Client: The site on bacterial hydrogenase maturation factor HypA mixes greasy helical side chains with charged groups and an exposed loop. How does an antibody Fv cover the nonpolar surface while satisfying its polar neighbours?

The target is: MHEASITESLLSLALEKATEAQAKKIISINLVVGELSGVVGDCVQFYFDAISRGTIADGAKLCFETKPTQIRCRKCQSVFTPADHEWSCPQCHETSVEIVTGRECYMESIEVE

The starting design is: VH: QVQLQESGPGLVKPSETLSLTCTVSGFSVSEYDWHWVRQAPGKGLEWLGVIYQNGSTDYNTPFTSRLTISVDTSKNQFSLKLSSVTAADTAVYYCARGSTGFFDHWGQGTLVTVSS VL: EIVLTQSPDFQSVTPKEKVTITCRASQSIFQLLHWYQQKPDQSPKLLIKHASTLLSGIPSRFSGSGSGTDFTLTINSLEAEDAATYYCQQSLSRTLTFGQGTKLEIK

Predicted starting complex, target first:
């Protein structure tokens, strides 16, 4: 359900922006996705292809830019990139952290004709 | 309120062309995808094809050489032509409105019998 | 071609009981699976889109679940008017396909 909802929202937004620009066709869509967003690019492209048929977005290529995860130690305020399975602060070993980046999921731009 | 109504001959001779029209009310035929689905007596649903908003079509594989779906925007209609029919083409034919791959409105269906 | 296999083909059910119908796809179709109800001598009616989204006006006793290859339509408390044939349909492929149907009858 999440991928269906995300992809439907993406299509709706892309069509809205293309209509505002009076475009006749959408060629590509540039997306920014965080590592923690849960978005799998190949799955989104397949789902997008299925729901965009017959619209001006039909055949558009989805281009994904992945944002790395950055977290902040709540104790010392250091911002670091966690290791695969290590989220504790490398300076003070505190486990209380907050996510600064890595949850993004948005359309950055579209290429139209 | 959207309404779809199939019309056309109920009897078609073998080897001739089956021709049906779907009249659309409540929406412009230009704003949606339009499908034909059929159901042989006592059998399940079989998707035949679609005409998209942009005028392109997709046809189910067994029908690619025999099927034509078209739109007449001036009459707010879309149509089906199926050439070289046989008894196997006897079915109830439905027109349907498509929305991103599912059929949210259906016509009442019209039985077409292929017989000498 | 993506084949959808429904189970069971036929079921006779007592009113008020829970009914489960399954649909299995021959490959992953993500959540692009839709459910229809067809009563005798009537057109099909869309019940559920995208595996689990109930259409407006459909009784809340109907629900859908699943993703990937295995999908379920559930009727939590069967009513007499639910006697019908139920079809699943996928929209991942440009060639749309239906399951073979599941006929429900009232005991």
């Amino acid at each position: 359900m999440h991928e269906a909802s995300i992809t439907e929202s993406l299509l709706s937004l892309a069509l809205e922006k293309a209509t505002e620009a009076q475009a006749k066709k959408i060629i590509s869509i540039n997306l920014v996705v965080g590592e923690l967003s849960g978005v799998v690019g190949d799955c989104v492209q397949f789902y997008f292809d299925a729901i965009s048929r017959g619209t001006i977005a039909d055949g558009a290529k989805l281009c994904f830019e992945t944002k790395p995860t950055q977290i902040r130690c709540r104790k010392c305020q250091s911002v670091f990139t966690p290791a695969d399975h290590e989220w504790s602060c490398p300076q003070c070993h505190e486990t209380s952290v907050e996510i600064v980046t890595g949850r993004e999921c948005y359309m950055e731009s579209i290429e139209v004709e | 309120q959207v309404q779809l109504q199939e019309s056309g001959p109920g009897l078609v001779k073998p080897s001739e062309t089956l021709s049906l029209t779907c009249t659309v009310s409540g929406f412009s035929v230009s704003e949606y995808d339009w499908h034909w689905v059929r159901q042989a007596p006592g059998k399940g649903l079989e998707w035949l094809g679609v005409i998209y908003q942009n005028g392109s079509t997709d046809y189910n594989t067994p029908f690619t050489s025999r099927l034509t779906i078209s739109v007449d925007t001036s009459k707010n209609q879309f149509s089906l032509k199926l050439s070289s029919v046989t008894a196997a083409d006897t079915a109830v034919y439905y027109c349907a409105r498509g929305s991103t791959g599912f059929f949210d409105h259906w016509g009442q269906g019209t039985l077409v019998t292929v017989s000498s | 071609e993506i084949v959808l296999t429904q189970s069971p083909d036929f079921q006779s059910v007592t009113p008020k009981e829970k009914v489960t119908i399954t649909c299995r796809a021959s490959q992953s179709i993500f959540q692009l699976l839709h459910w229809y109800q067809q009563k005798p001598d009537q057109s099909p009616k869309l019940l559920i889109k995208h595996a689990s989204t109930l259409l407006s006006g459909i009784p809340s006793r109907f629900s859908g679940s699943g993703s990937g290859t295995d999908f379920t339509l559930t009727i939590n408390s069967l009513e007499a008017e639910d006697a019908a044939t139920y079809y699943c349909q996928q929209s991942l492929s440009r060639t749309l396909t239906f399951g073979q149907g599941t006929k429900l009858e009232i005991k």

Consultant: The structures and outcomes here are model predictions, so experiments might show different effects on binding. H: and L: mark the antibody's heavy and light chains, each numbered sequentially, and unprefixed residues are HypA's. Each mutant is compared with the working design, the best so far.

Client: What comes of combining H:T100F, L:S52Y, L:S91D and L:R94K?

Consultant: That mutant is far inferior by the score. Originally, H:Thr100 rests on Ile51, L:Ser91 makes a backbone hydrogen bond to Arg53, L:Arg94 forms a salt bridge with Asp58, and L:Ser52 has no steady partner. The mutant cannot be placed reliably, and no single replacement can be blamed.

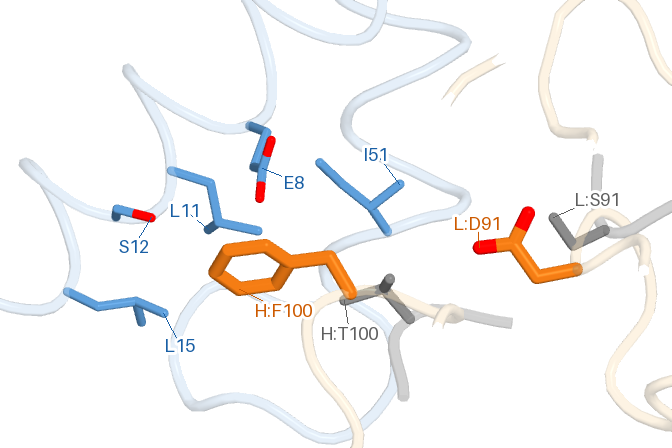
H:T100F and L:S91D are shown with Glu8, Leu11 and Ile51, with old side chains gray, new ones orange and target residues blue. Only one of the repeated predictions is pictured each time, with dashes for its possible hydrogen bonds; some don't hold up in repeat predictions, and the text doesn't count them.

Client: And H:T100Y alone, in CDR-H3?

Consultant: It scores about level and is not kept. Tyrosine reaches beyond Ile51 to the helical Glu8 and Leu11, but the wider coverage brings no evident gain.

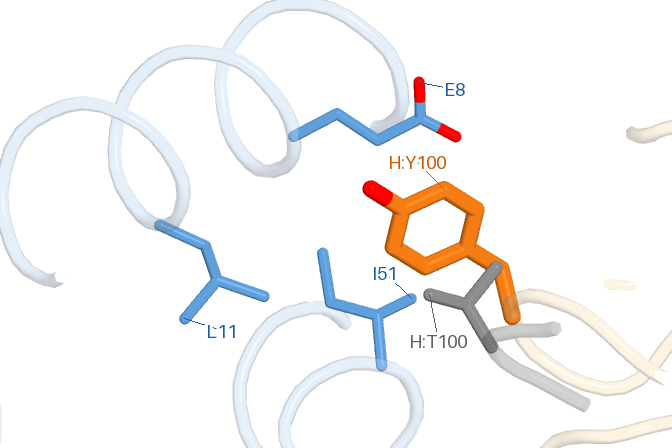
H:T100Y is shown with Glu8, Leu11 and Ile51.

Client: How about H:Y52D with H:Q53L, in CDR-H2?

Consultant: By the score, the pair is greatly inferior. H:Tyr52 lies against the loop residues Arg53 and Gly54, while H:Gln53 grazes Gly54. The mutant has no dependable pose, perhaps because it loses the ring, though the replacements are not separated.

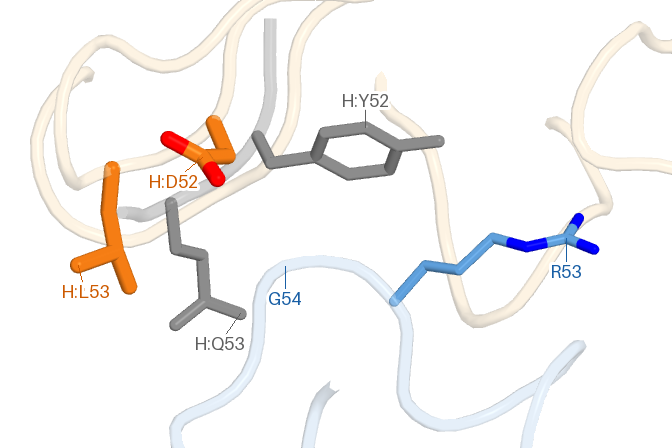
H:Y52D and H:Q53L are overlaid on the earlier pose, with Arg53 and Gly54.

Client: What does L:R94Y do in CDR-L3?

Consultant: It is far inferior by the score. Besides pairing with Asp58, L:Arg94 lies against Arg53 despite their like charges. Tyrosine removes that repulsion yet leaves the pose uncertain, suggesting that arginine's fit outweighs the cost.

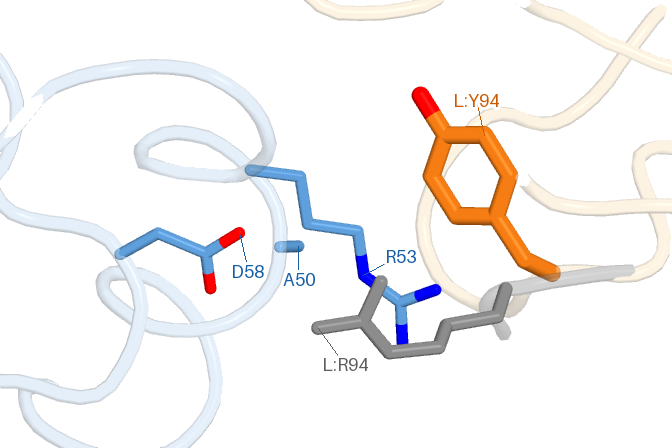
L:R94Y appears with Ala50, Arg53 and Asp58.

Client: And H:Y52H?

Consultant: The score marks it inferior, with no trustworthy placement. Histidine's smaller, more polar ring may cover Arg53 and Gly54 less well than tyrosine's.

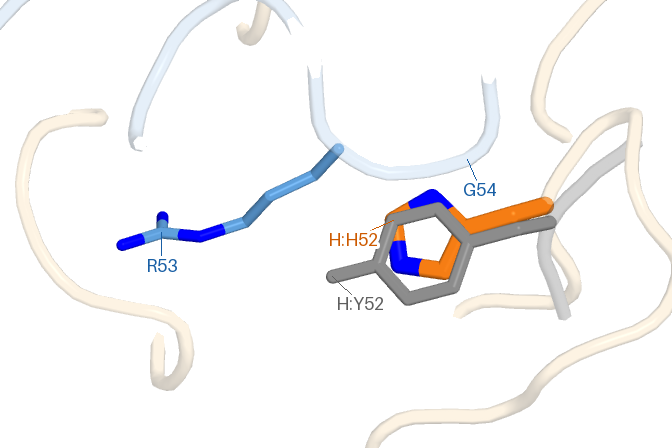
H:Y52H appears with Arg53 and Gly54.

Client: What about L:R94W?

Consultant: This mutant is inferior by the score, and its pose is unresolved. Tryptophan offers a broad flat surface, but apparently that cannot substitute for a flexible, positive side chain beside Arg53 and Asp58.

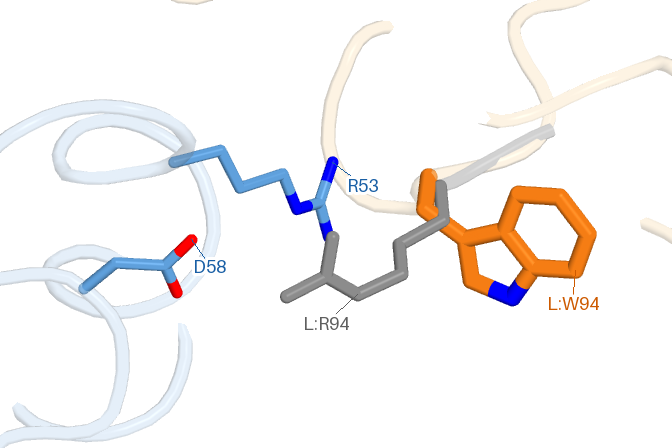
L:R94W is overlaid on the earlier pose, with Arg53 and Asp58.

Client: How does H:N54T fare in CDR-H2?

Consultant: The score is essentially unchanged, so asparagine stays. H:Asn54 shares a backbone-to-backbone hydrogen bond with Gly54. Threonine only brushes Gly54, and H:Thr100 loses its Ile51 contact, so these interactions seem dispensable here.

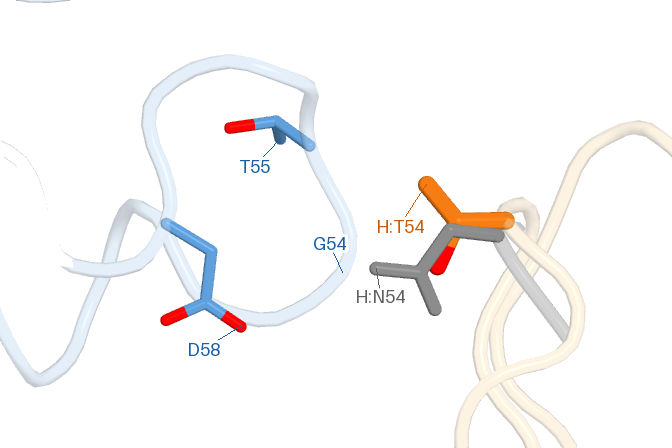
H:N54T is shown with Gly54, Thr55 and Asp58.

Client: And H:D33E in CDR-H1 with L:L92Q in CDR-L3?

Consultant: Together they are inferior by the score. H:Asp33 skims Arg53, and the backbone of L:Leu92 hydrogen-bonds to it. Either replacement might disturb that arginine's surroundings, but the modelled complex is too uncertain to tell.

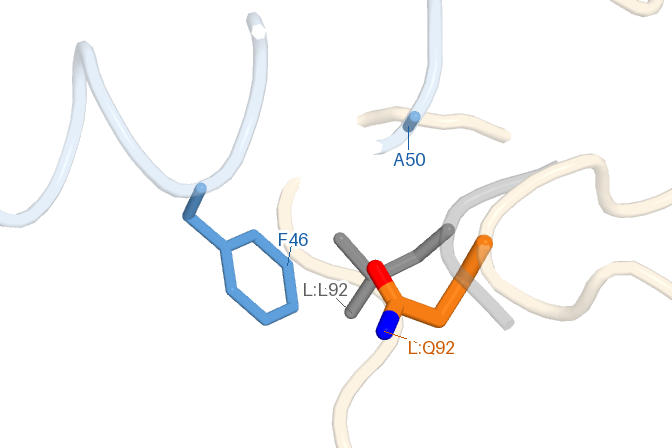
L:L92Q is shown with Phe46 and Ala50.

Client: What happens with H:Y52Q, H:Q53R, L:Q31M and L:R94E?

Consultant: The result is far inferior by the score, without a credible pose. The original residues meet Arg53, Gly54, Asp58 and, through L:Gln31, Tyr47. Losing H:Tyr52 and L:Arg94 is a plausible cause, since each is sensitive when replaced alone.

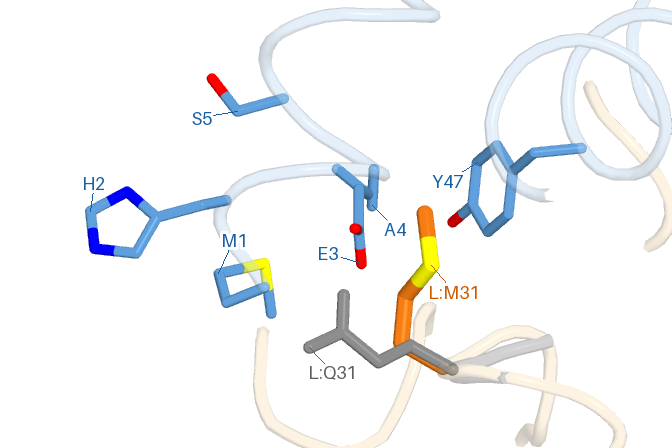
L:Q31M is overlaid on the earlier pose, with His2, Glu3, Ala4 and Tyr47.

Client: And L:H50N, L:T53V, L:S91Y and L:S93Y?

Consultant: That set is inferior by a wide margin in the score. In CDR-L2, L:His50 lightly contacts Glu8 and Tyr47, and L:Thr53 has no stable contact. Both serines bond to Arg53 through the backbone. Tyrosines might crowd that arrangement, though no reliable pose confirms it.

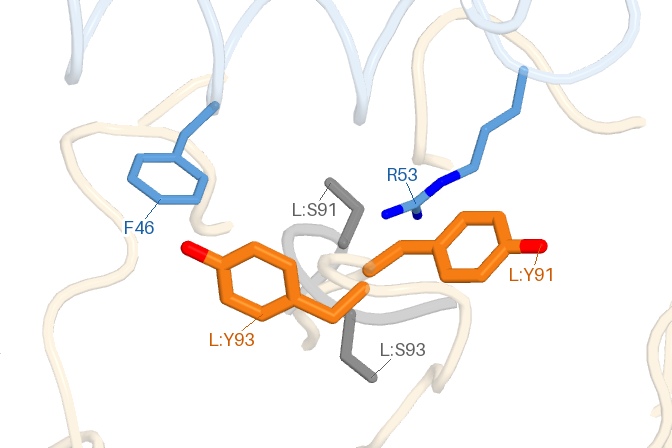
L:S91Y and L:S93Y are overlaid on the earlier pose, with Phe46 and Arg53.

Client: What about H:T100S with L:Q31N?

Consultant: This pair is superior by the score and becomes the working design. In CDR-L1, the shorter L:Asn31 keeps glutamine's contact with Tyr47 and adds a hydrogen bond to it, while H:Ser100 retains only a faint touch on Ile51. The new bond may explain the gain, but neither replacement is isolated.

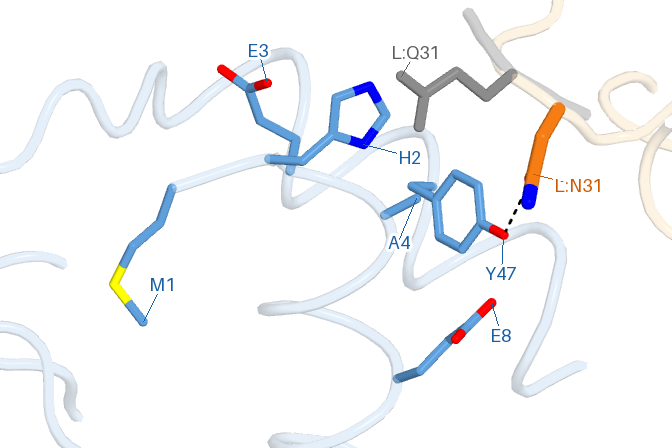
L:Q31N appears with His2, Glu3, Ala4 and Tyr47.

Client: How do H:S100Y, H:F102Y, L:N31E and L:S52Y do together?

Consultant: They are superior by the score, and all four carry forward. H:Tyr100 spans Glu8, Leu11 and Ile51. H:Tyr102 hydrogen-bonds to Glu8, where phenylalanine, lacking a hydroxyl, had no steady contact. L:Glu31 still engages Tyr47 and bonds to the backbone of Glu3 and Ala4, despite Glu3's like charge. A carboxylate suits the free backbone NH groups at the start of a helix. L:Tyr52 newly reaches His2.

Elsewhere, L:Lys49 gains a salt bridge with Glu8, L:His50 meets Ala4 and L:Leu32 meets Ile51, while L:Phe30 leaves Cys43 and L:Arg94 loses Asp58. Broader engagement of the N-terminal helix probably helps, but the credit belongs to the set.

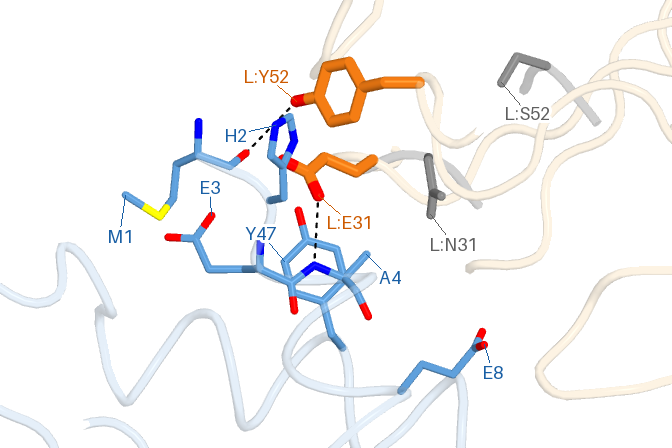
L:N31E and L:S52Y appear with His2, Glu3, Ala4, Glu8 and Tyr47.

Client: What does L:F30G do in CDR-L1?

Consultant: The score rates it superior, making it the working design. Phenylalanine rests against Tyr47, whereas glycine hardly reaches Phe46 and Tyr47, and L:Leu32 loses Ile51. These contacts do not explain the gain.

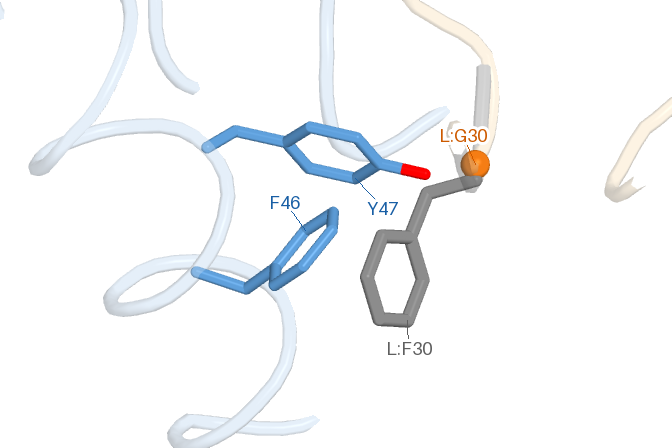
L:F30G is shown with Phe46 and Tyr47.

Client: And H:Y100T with L:S91D?

Consultant: That mutant is inferior by the score. Threonine keeps Ile51 and hydrogen-bonds to Glu8 but gives up Leu11, while L:Asp91 preserves the backbone bond to Arg53. The cost could be reduced nonpolar coverage, the added charge, or both.

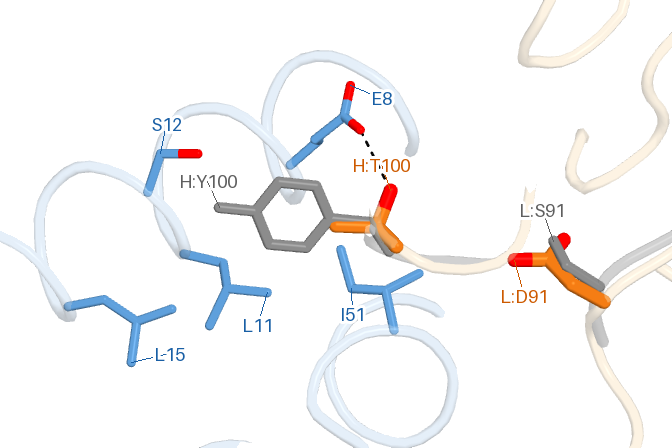
H:Y100T and L:S91D are shown with Glu8, Leu11 and Ile51.

Client: What follows from L:Y52T with L:R94E?

Consultant: It is far inferior by the score, and the pose shifts. L:Tyr52's packing and hydrogen bond with His2 disappear, as does L:Arg94's contact with Arg53. Neither new residue finds a steady partner, so an opposite charge is no guarantee of pairing with Arg53.

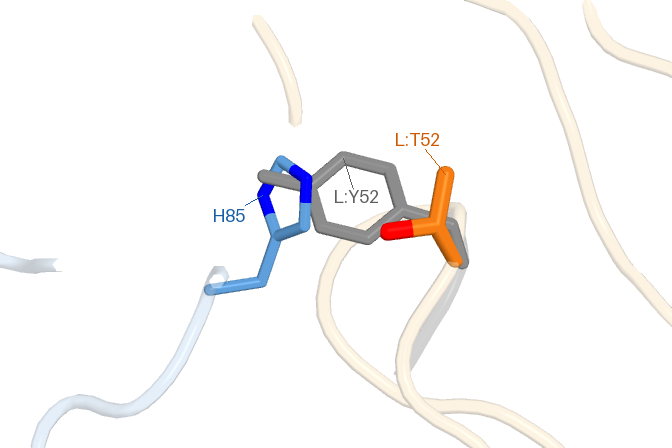
L:Y52T is shown with His85, the old binder overlaid on the new pose.

Client: And H:N54S?

Consultant: It roughly ties by the score and is not adopted. Like threonine, serine loses the backbone bond to Gly54 and only grazes it. Meanwhile, L:Glu31 regains a bond to Glu3's backbone, and L:Leu32 returns to Ile51.

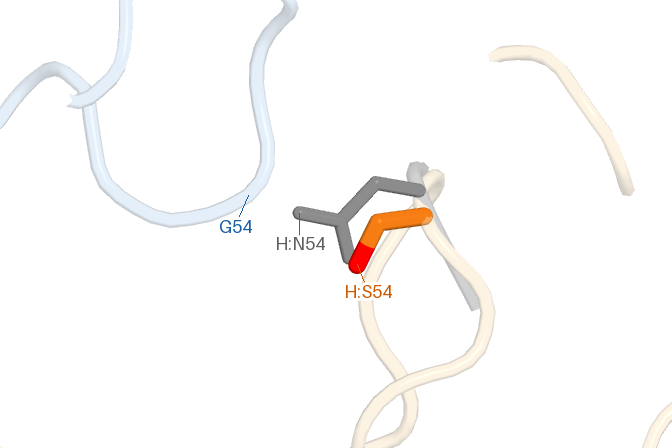
H:N54S is shown with Gly54.

Client: Which design is best overall?

Consultant: The one carrying H:T100Y, H:F102Y, L:F30G, L:Q31E and L:S52Y relative to the start. It is far superior to the start by the score, and its interface is confidently predicted.

Its sequence is: VH: QVQLQESGPGLVKPSETLSLTCTVSGFSVSEYDWHWVRQAPGKGLEWLGVIYQNGSTDYNTPFTSRLTISVDTSKNQFSLKLSSVTAADTAVYYCARGSYGYFDHWGQGTLVTVSS VL: EIVLTQSPDFQSVTPKEKVTITCRASQSIGELLHWYQQKPDQSPKLLIKHAYTLLSGIPSRFSGSGSGTDFTLTINSLEAEDAATYYCQQSLSRTLTFGQGTKLEIK

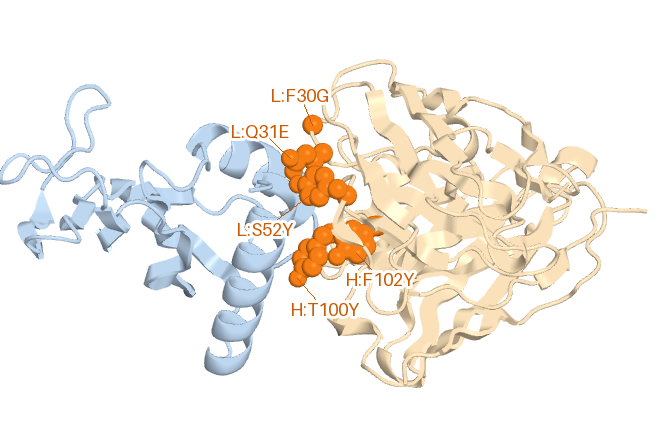
The whole final complex shows the target in pale blue and the binder in pale orange, with side chains that differ from the start as orange spheres.

Client: So what does this target want from a binder?

Consultant: At the Arg53 and Gly54 loop, the predictions favor the ring of H:Tyr52, the long cation of L:Arg94, and backbone hydrogen bonds from L:Ser91, L:Leu92 and L:Ser93. On the helices, they favor a combination of rings and polar partners: H:Tyr100 over Leu11 and Ile51, H:Tyr102 and L:Lys49 at Glu8, and L:Glu31 between Ala4 and Tyr47, with L:Tyr52 on nearby His2. Glycine is preferred to phenylalanine at L:30, and H:54 tolerates small polar residues.

The predictions argue against replacing H:Tyr52 or L:Arg94, even to relieve an apparent charge clash. Bulky or acidic replacements at the CDR-L3 serines also look unfavorable, although that evidence comes only from combined replacements.